# A nanobody against a GyrI-like domain

A single cysteine lies in a loop near the C terminus of the target, a GyrI-like small molecule binding domain-containing protein from Eubacteriales. The site around it includes strands bearing aliphatic side chains, a helix and an acidic, proline-rich loop. Every structure and outcome here comes from computational prediction, and none from a binding measurement.

Target sequence: MIKNQENAIEEETIVIVLDPGKLENPDLDLRYDLPARIETATAGAVRNGGYDYIDPPPDQPGPLMGLFLRTGEPAAGLWPKVLELLRRERFWGNDLSQSAEIYISPGPRAELADCVRVYPV

Starting nanobody (VHH): ELQLVESGGGLVQAGGSLTVSCAASGFTLSSGSSGWSRQAPGKERELVAAIVSRGSTYLADTVKGRFTISRDNAKNTLYLQMNSLKPEDTAMYYCAKQELTGRYYTIYWGQGTQVTVSG

A model of the two together, with the target as the first chain:
Amino acid sequence: MIKNQENAIEEETIVIVLDPGKLENPDLDLRYDLPARIETATAGAVRNGGYDYIDPPPDQPGPLMGLFLRTGEPAAGLWPKVLELLRRERFWGNDLSQSAEIYISPGPRAELADCVRVYPV
Amino acid sequence: ELQLVESGGGLVQAGGSLTVSCAASGFTLSSGSSGWSRQAPGKERELVAAIVSRGSTYLADTVKGRFTISRDNAKNTLYLQMNSLKPEDTAMYYCAKQELTGRYYTIYWGQGTQVTVSG
């Protein structure tokens, strides 16, 4: 009688934080193109979960852009593949590996306070 | 004054076990994410383990099944239990705390504790 469907749909989160001020070619289409290329590179394991703006430190121009990615597999095994993609490819001419930060949530929460930064260390 | 003080490092033989700990003062570990990173000579620092405010944990693939992270909120202390140690685990181990002060993000680091695995 009891079927626990909640456990079958839980996802983990990967957040890529971009600072447009550190990009040579800041382009808002990154919020769509980067998740799409990540989804392809991970064979659909990592999917677009939307974007939002993140408040910068007080003395810095802002806002920062958070790209929220979802996965039904452990994010800890997937984020290195995301980093490899950032290192090997250019996105609107940008080398995103130079300034991007990558965070993961070991659970389904997407808020940055519940994530841990995995890149850079 | 905000401090993270690691202890428990030392020399241990391959296959052995060791616990390192990190005592925090001046802030509350459970108010955000905290964890352990390590740096071996000539290598980049790498994240080993982390625990978020709500208690969920992260472990690097290289240590899964061998290491366990835990947090004692009453003692404001973070632990890393290391089992089945290998020579490649030799590194300086650093405690770190992710702190959101107001609306911005800062990482505080301890000074590290050396773990050396021989054999």
């Amino acid at each position: 009688m009891i079927k626990n469907q909640e456990n079958a749909i839980e996802e983990e989160t990967i957040v890529i934080v971009l600072d447009p001020g550190k990009l040579e070619n800041p382009d808002l289409d990154l919020r769509y193109d980067l998740p799409a290329r990540i989804e392809t590179a991970t064979a659909g394991a990592v999917r677009n979960g939307g974007y939002d703006y993140i408040d910068p430190p007080p003395d810095q121009p802002g806002p920062l852009m958070g790209l929220f990615l979802r996965t039904g597999e452990p994010a800890a095994g997937l984020w290195p593949k995301v980093l490899e993609l950032l290192r090997r490819e250019r996105f609107w001419g940008n080398d995103l590996s130079q300034s991007a930060e990558i965070y993961i949530s070991p659970g389904p929460r997407a808020e940055l306070a519940d994530c841990v930064r995995v890149y850079p260390v | 004054e905000l401090q993270l003080v690691e202890s428990g490092g030392g020399l241990v033989q391959a296959g052995g076990s060791l616990t390192v700990s990190c005592a925090a003062s001046g802030f509350t570990l459970s108010s955000g994410s905290s964890g352990w990173s390590r740096q071996a000579p000539g290598k980049e620092r790498e994240l080993v383990a982390a625990i978020v405010s709500r208690g969920s944990t992260y472990l690097a693939d290289t240590v899964k099944g061998r290491f366990t992270i835990s947090r004692d909120n009453a003692k404001n202390t973070l632990y890393l239990q290391m089992n089945s140690l290998k020579p490649e685990d030799t590194a300086m181990y650093y405690c770190a705390k992710q702190e959101l002060t107001g609306r911005y993000y800062t990482i505080y680091w301890g000074q590290g504790t050396q773990v050396t695995v021989s054999g």

Residues are numbered sequentially along each chain, not by an antibody scheme. All mutations are in the nanobody, and each mutant is compared with the parent sequence, meaning the best design up to that point.

## 1. L100→F + R103→E

In CDR3, L100 rests against target A113, while R103 forms a salt bridge with target D55. The predicted effect is negative, and the starting design remains the parent. The mutant has no reliable placement. Glutamate may be repelled by D55, although the bulkier phenylalanine could also be responsible.

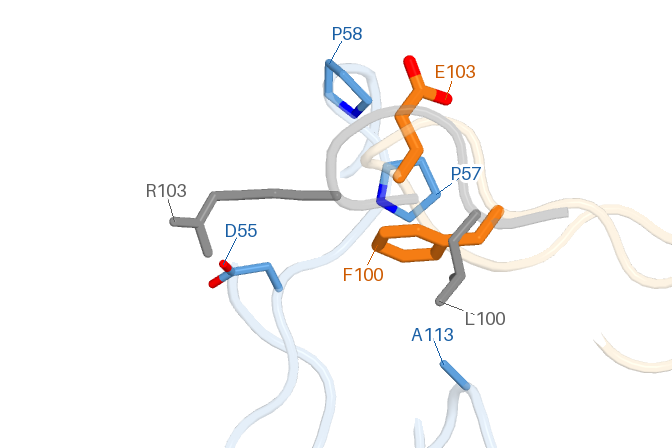
R103→E and L100→F near target D55, P57, P58 and A113, with old side chains gray, new ones orange and target residues blue. Dashes in these pictures mark polar contacts in a single prediction; the text goes by what most predictions agree on, which may be fewer bonds.

## 2. R54→Q + Y58→W

R54 of CDR2 pairs with target D114 but also lies near the like charge of target R109. Nearby Y58 lies against target A76 and I104. Predicted binding is far weaker, and both mutations are dropped. No dependable complex emerges; one possibility is that the indole is too large for the tyrosine's place.

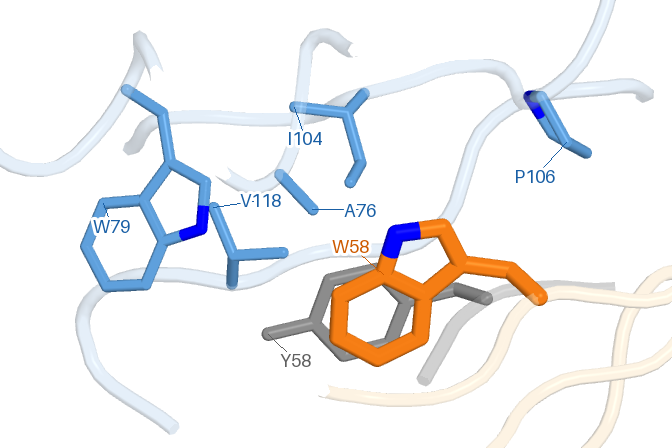
Y58→W among target A76, W79, I104 and V118.

## 3. S33→V + R103→G

S33 in CDR1 hydrogen-bonds to the backbone of the target's cysteine, C115, and R103 pairs with target D55. The combination is computed to be favorable and becomes the parent sequence.

V33 sits against target D114 and V116. G103 only grazes the target, and nanobody Y104 loses contact with target P58. Nonpolar packing by valine may outweigh the lost polar bonds, or glycine may let CDR3 settle differently; the two contributions cannot be separated.

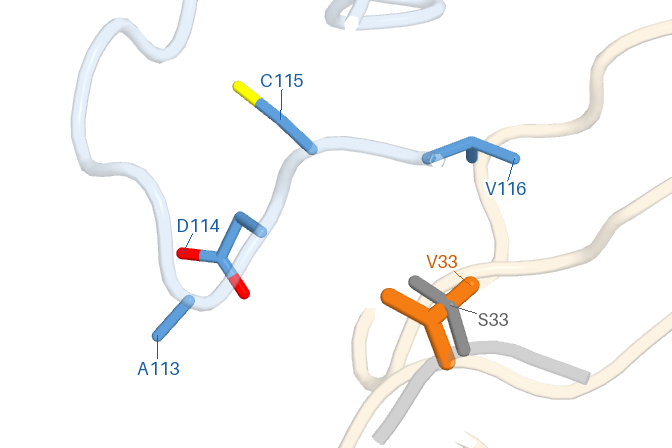
S33→V beside target A113, D114, C115 and V116.

## 4. T57→I + Y58→S

Within CDR2, T57 just brushes target P106, whereas Y58 covers target A76, I104 and V118. The predicted effect is strongly negative, so the parent stands. The mutant's position is uncertain, but serine is probably too small to cover the hydrophobic patch beneath the ring.

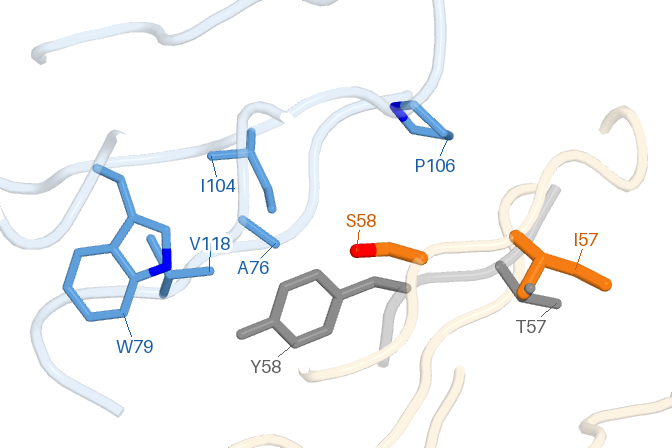
Y58→S and T57→I with target A76, I104, P106 and V118.

## 5. Q98→R + Y104→H

Q98 in CDR3 hydrogen-bonds to the target backbone at C115 and R117. Y104 touches target P57 and L64 and hydrogen-bonds to E101. This pair is computed to be highly unfavorable and is discarded, with no trustworthy model of its contacts. Arginine cannot both donate and accept hydrogen bonds as glutamine does, which may disrupt the backbone pairing, and histidine offers less surface than tyrosine.

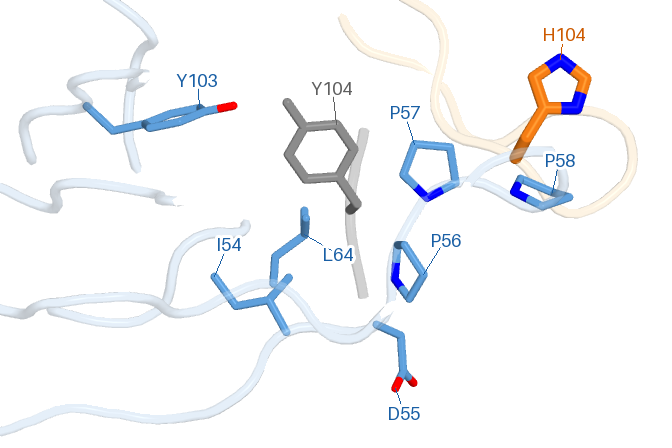
Y104→H, superposed on the parent's pose, near target P57, P58 and L64.

## 6. V33→L + T101→F

V33 of CDR1 contacts target D114 and V116, and T101 of CDR3 meets target P58. Much weaker predicted binding leaves the parent in place. The complex is poorly defined. Both side chains grow, so crowding at either position is plausible.

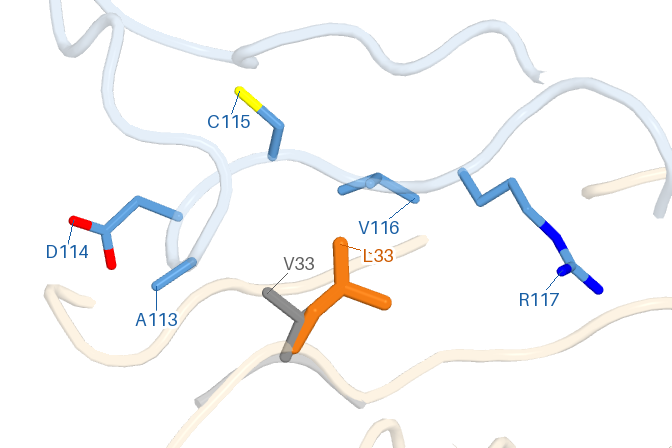
V33→L, overlaid on the parent's pose, beside target D114, C115 and V116.

## 7. V52→K + R54→M

In CDR2, V52 leans on target P106, and R54 lies close to target R109. The predicted effect is sharply negative, and neither mutation is kept. With no credible geometry to inspect, the cause is conjectural: a long, charged lysine may fit badly where a compact valine meets proline.

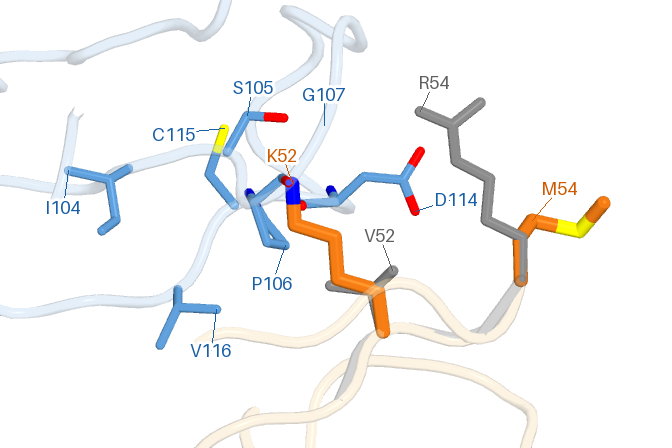
V52→K and R54→M, placed on the parent's pose, near target P106, D114 and V116.

## 8. V33→T + Y58→W

V33 lies against target D114 and V116, and Y58 against target A76, I104 and V118. The mutant is computed to be very unfavorable and is set aside. Its contacts cannot be assigned. Threonine keeps valine's shape but adds a hydroxyl that V116 cannot satisfy through its side chain. Tryptophan also appears in mutant 2, however, and could alone account for the loss.

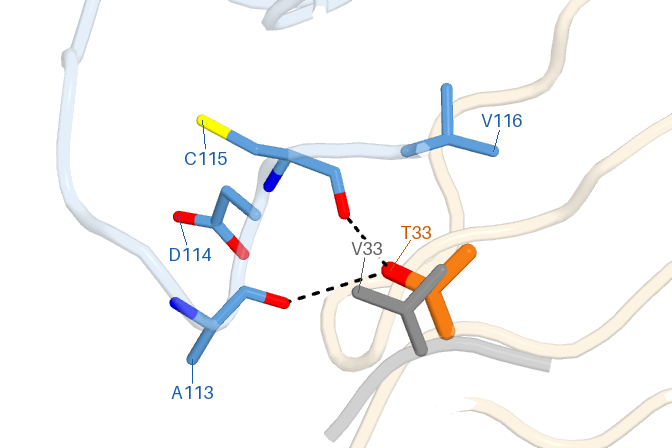
V33→T next to target A113, D114 and V116.

## 9. Y58→H + Q98→Y

Y58 occupies the target's A76, I104 and V118 patch, while Q98 bonds to the target backbone at C115 and R117. Predicted binding is much weaker, and the parent is retained. No settled arrangement is found. Histidine may be too polar for the patch, and tyrosine is unlikely to reproduce glutamine's hydrogen bonds.

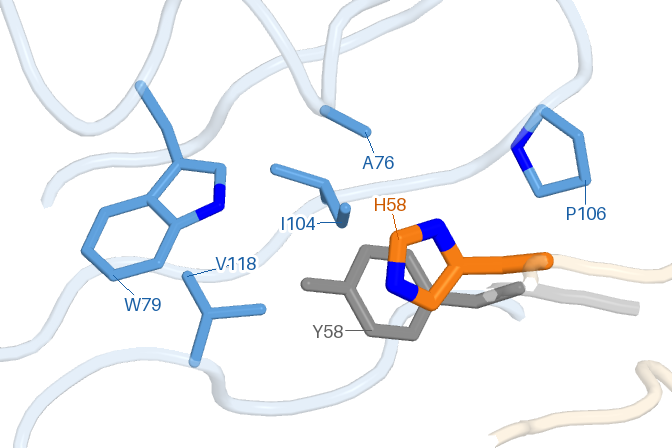
Y58→H facing target A76, W79, I104 and V118.

## 10. G32→S + Y58→H

G32 in CDR1 has no consistent target partner; Y58 again starts from target A76, I104 and V118. A large negative effect is predicted, and the parent stays. The docking is unreliable, but histidine is shared with mutant 9, which strengthens the suspicion that a smaller, more polar ring suits this patch poorly.

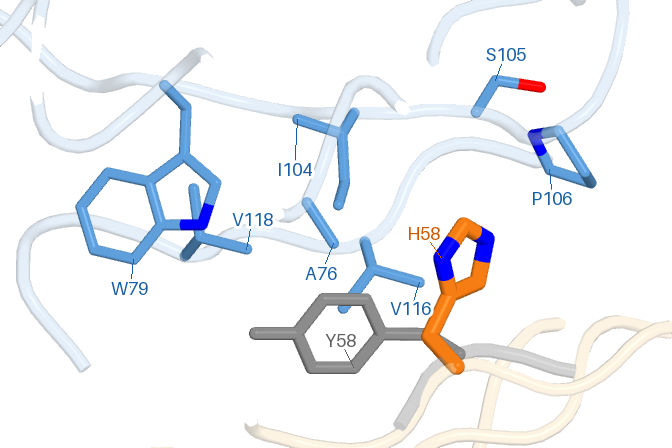
Y58→H with target A76, I104, V116 and V118.

## 11. R54→S + Y58→F

R54 neighbors the positive charge of target R109, and Y58 spans target A76, I104 and V118. Predicted binding is essentially unchanged, so the parent is kept. S54 makes no lasting contact, while F58 still lies against A76 and I104. The six-membered ring appears to matter more than its hydroxyl, although the two mutations could offset each other.

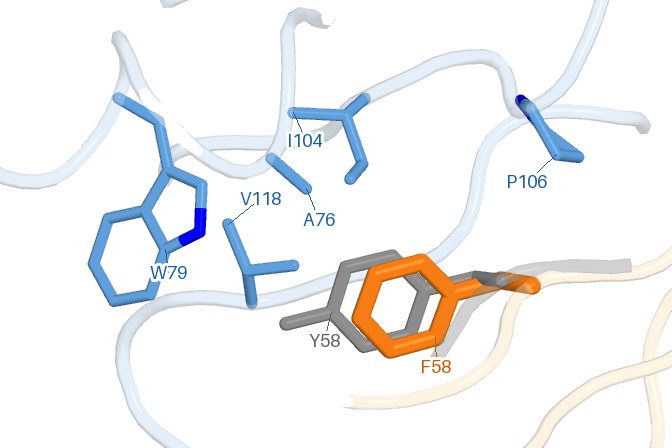
Y58→F amid target A76, W79, I104 and V118.

## 12. R54→G + L100→I

R54 sits near target R109, and L100 touches target A113. The predicted effect is about neutral, and the parent continues. G54 has no regular partner, and I100 preserves the contact with A113, as befits an exchange of aliphatic isomers. Removing the like charge brings no evident gain in this combination.

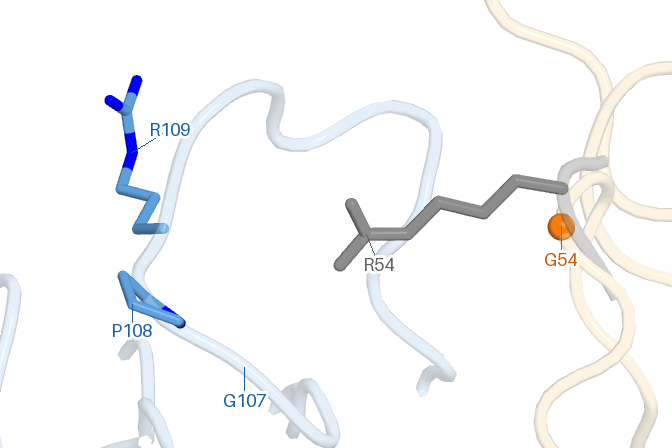
R54→G near target G107, P108 and R109.

## 13. R54→N + T57→V

In CDR2, R54 faces target R109, and T57 only skims target P106. Predicted binding is stronger, and both mutations enter the parent sequence.

N54 makes no persistent contact, and V57 touches P106 as lightly as threonine does, so the contacts do not explain the gain. Relief of repulsion may help, but serine and glycine remove the same charge in mutants that show no improvement.

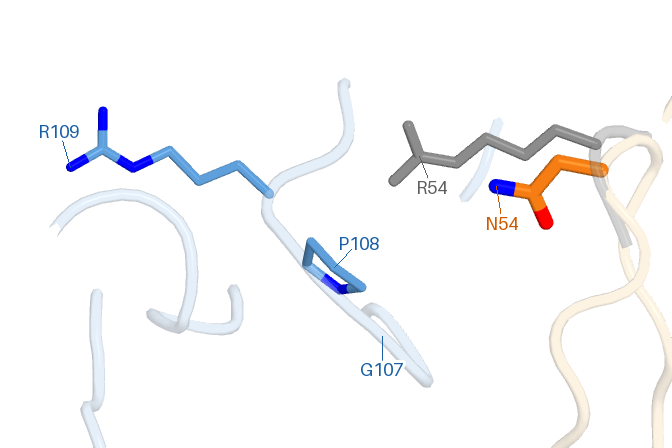
R54→N opposite target G107, P108 and R109.

## 14. A50→G + V52→G

A50 and V52 of CDR2 rest on target V116 and P106, respectively. Removing both side chains is computed to be strongly unfavorable, and mutant 13 remains the parent. No convincing complex results. The glycines probably sacrifice nonpolar packing and may also loosen the CDR2 backbone.

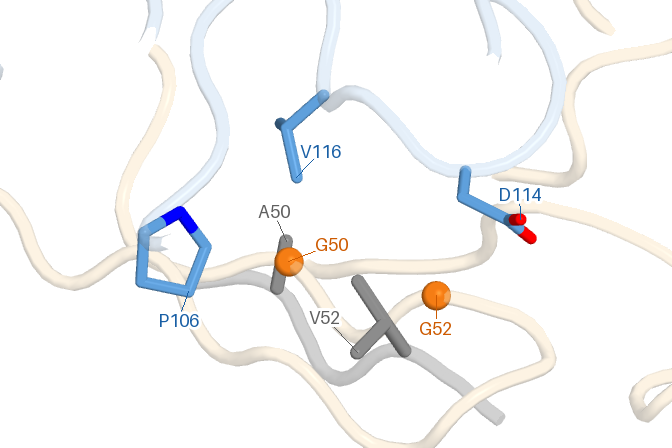
V52→G and A50→G beside target P106, D114 and V116.

## 15. S56→N + Y58→D

S56 in CDR2 abuts target P106, and Y58 contacts target A76 and I104. Predicted binding is far weaker, and the pair is rejected. Although the mutant cannot be placed with assurance, a short carboxylate is likely a poor substitute for an aromatic ring on a nonpolar surface.

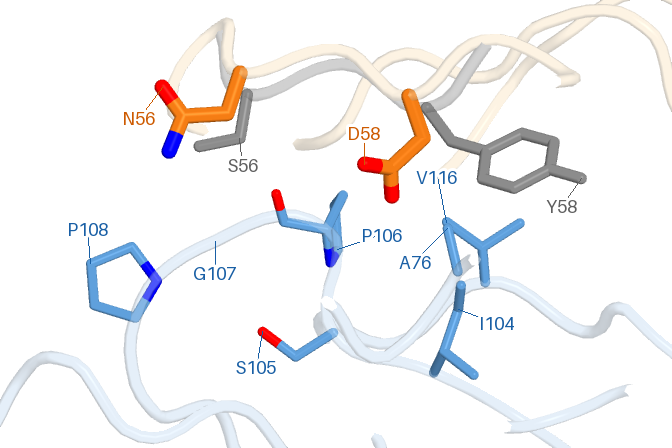
Y58→D and S56→N, superposed on the parent's pose, near target A76, I104 and P106.

## 16. V33→S + Y58→K

V33 touches target V116, while Y58 lies on target A76 and I104. The predicted effect is heavily negative, leaving the parent unchanged. The binding mode is unresolved. Serine may give up the packing on V116, and lysine, like aspartate, would bring charge to a hydrophobic patch.

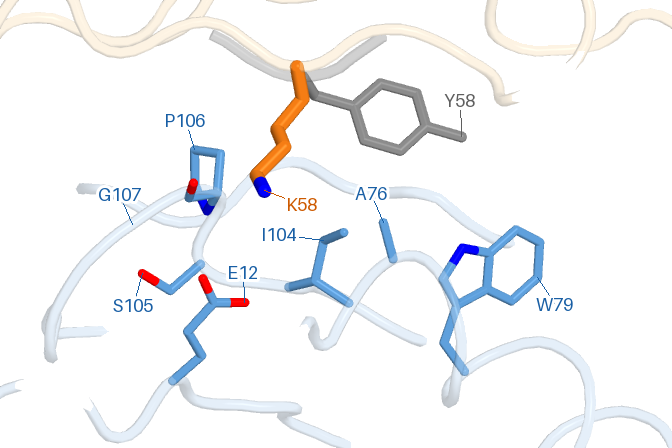
Y58→K, overlaid on the parent's pose, with target A76, W79 and I104.

## 17. L100→I + Y105→R

In this parent's CDR3, L100 has no stable target contact. Y105 lies against target Y103, L112 and A113 and hydrogen-bonds to the backbone of L112 and A113. The predicted effect is positive, and the mutant becomes the parent sequence.

I100 now packs against L112 and A113, while R105 forms a salt bridge with target E101. Nanobody Y58 gains a hydrogen bond to target W79 and contact with V118, and Q98 gains packing on target R117. In exchange, nanobody V52, T101 and Y104 lose contact with target P106, P58 and I54, respectively. Isoleucine may take over the tyrosine's nonpolar role while arginine adds a charge pair. Since L100→I also occurs in the neutral mutant 12, the gain may depend on arginine or on the combination.

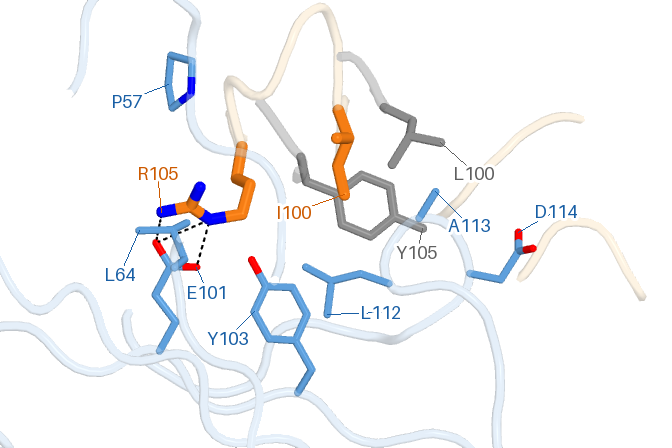
Y105→R and L100→I among target E101, Y103, L112 and A113.

## 18. G32→K + Y104→T

G32 of CDR1 lightly brushes target A113 and D114. Y104 of CDR3 lies on target P57 and P58 and hydrogen-bonds to D59. The pair is computed to be unfavorable and is not adopted. K32 reaches A113, but T104 scarcely meets the prolines and lacks the bond to D59. The lost packing of aromatic ring on proline probably outweighs lysine's new contact.

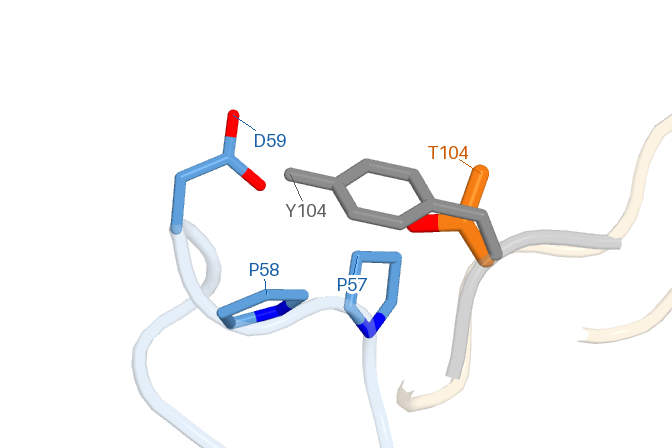
Y104→T alongside target P57, P58 and D59.

## The best design

Mutant 17 ranks highest, with far stronger predicted binding than the starting design and a confidently modelled interface. It carries S33→V + R54→N + T57→V + L100→I + R103→G + Y105→R.

Final sequence: ELQLVESGGGLVQAGGSLTVSCAASGFTLSSGVSGWSRQAPGKERELVAAIVSNGSVYLADTVKGRFTISRDNAKNTLYLQMNSLKPEDTAMYYCAKQEITGGYRTIYWGQGTQVTVSG

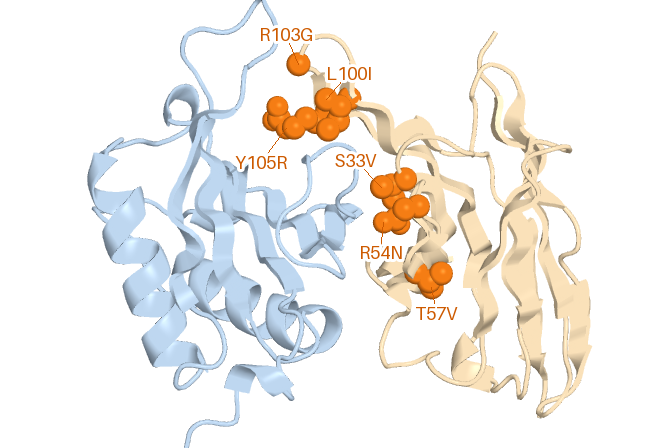
The whole final complex, with the target pale blue, the nanobody pale orange and side chains that differ from the start as orange spheres.

## What this target wants from a binder

The predictions favor tyrosine at nanobody position 58, covering target A76, I104 and V118 and bonding to W79; phenylalanine appears tolerable. Compact nonpolar residues at 33, 50 and 52 fit against target D114 and V116, and glutamine at 98 bonds to the target backbone at C115 and R117. Nanobody R45, L47, I107 and W109 cover the target's C-terminal segment, though no mutant tests them.

Elsewhere in CDR3, the favored arrangement is an aliphatic residue at 100 against target L112 and A113, tyrosine at 104 on the proline-rich loop, and arginine at 105 opposite target E101. The starting arginines at 54 and 103 appear dispensable.

Because the mutations come in pairs, individual preferences remain inferences. The predictions argue most consistently against small, charged or oversized residues, or histidine, at 58. More tentatively, they disfavor enlarging V33 or making it polar, stripping 50 and 52 to glycine, placing lysine at 52 or an acid at 103, replacing Q98, and shrinking Y104.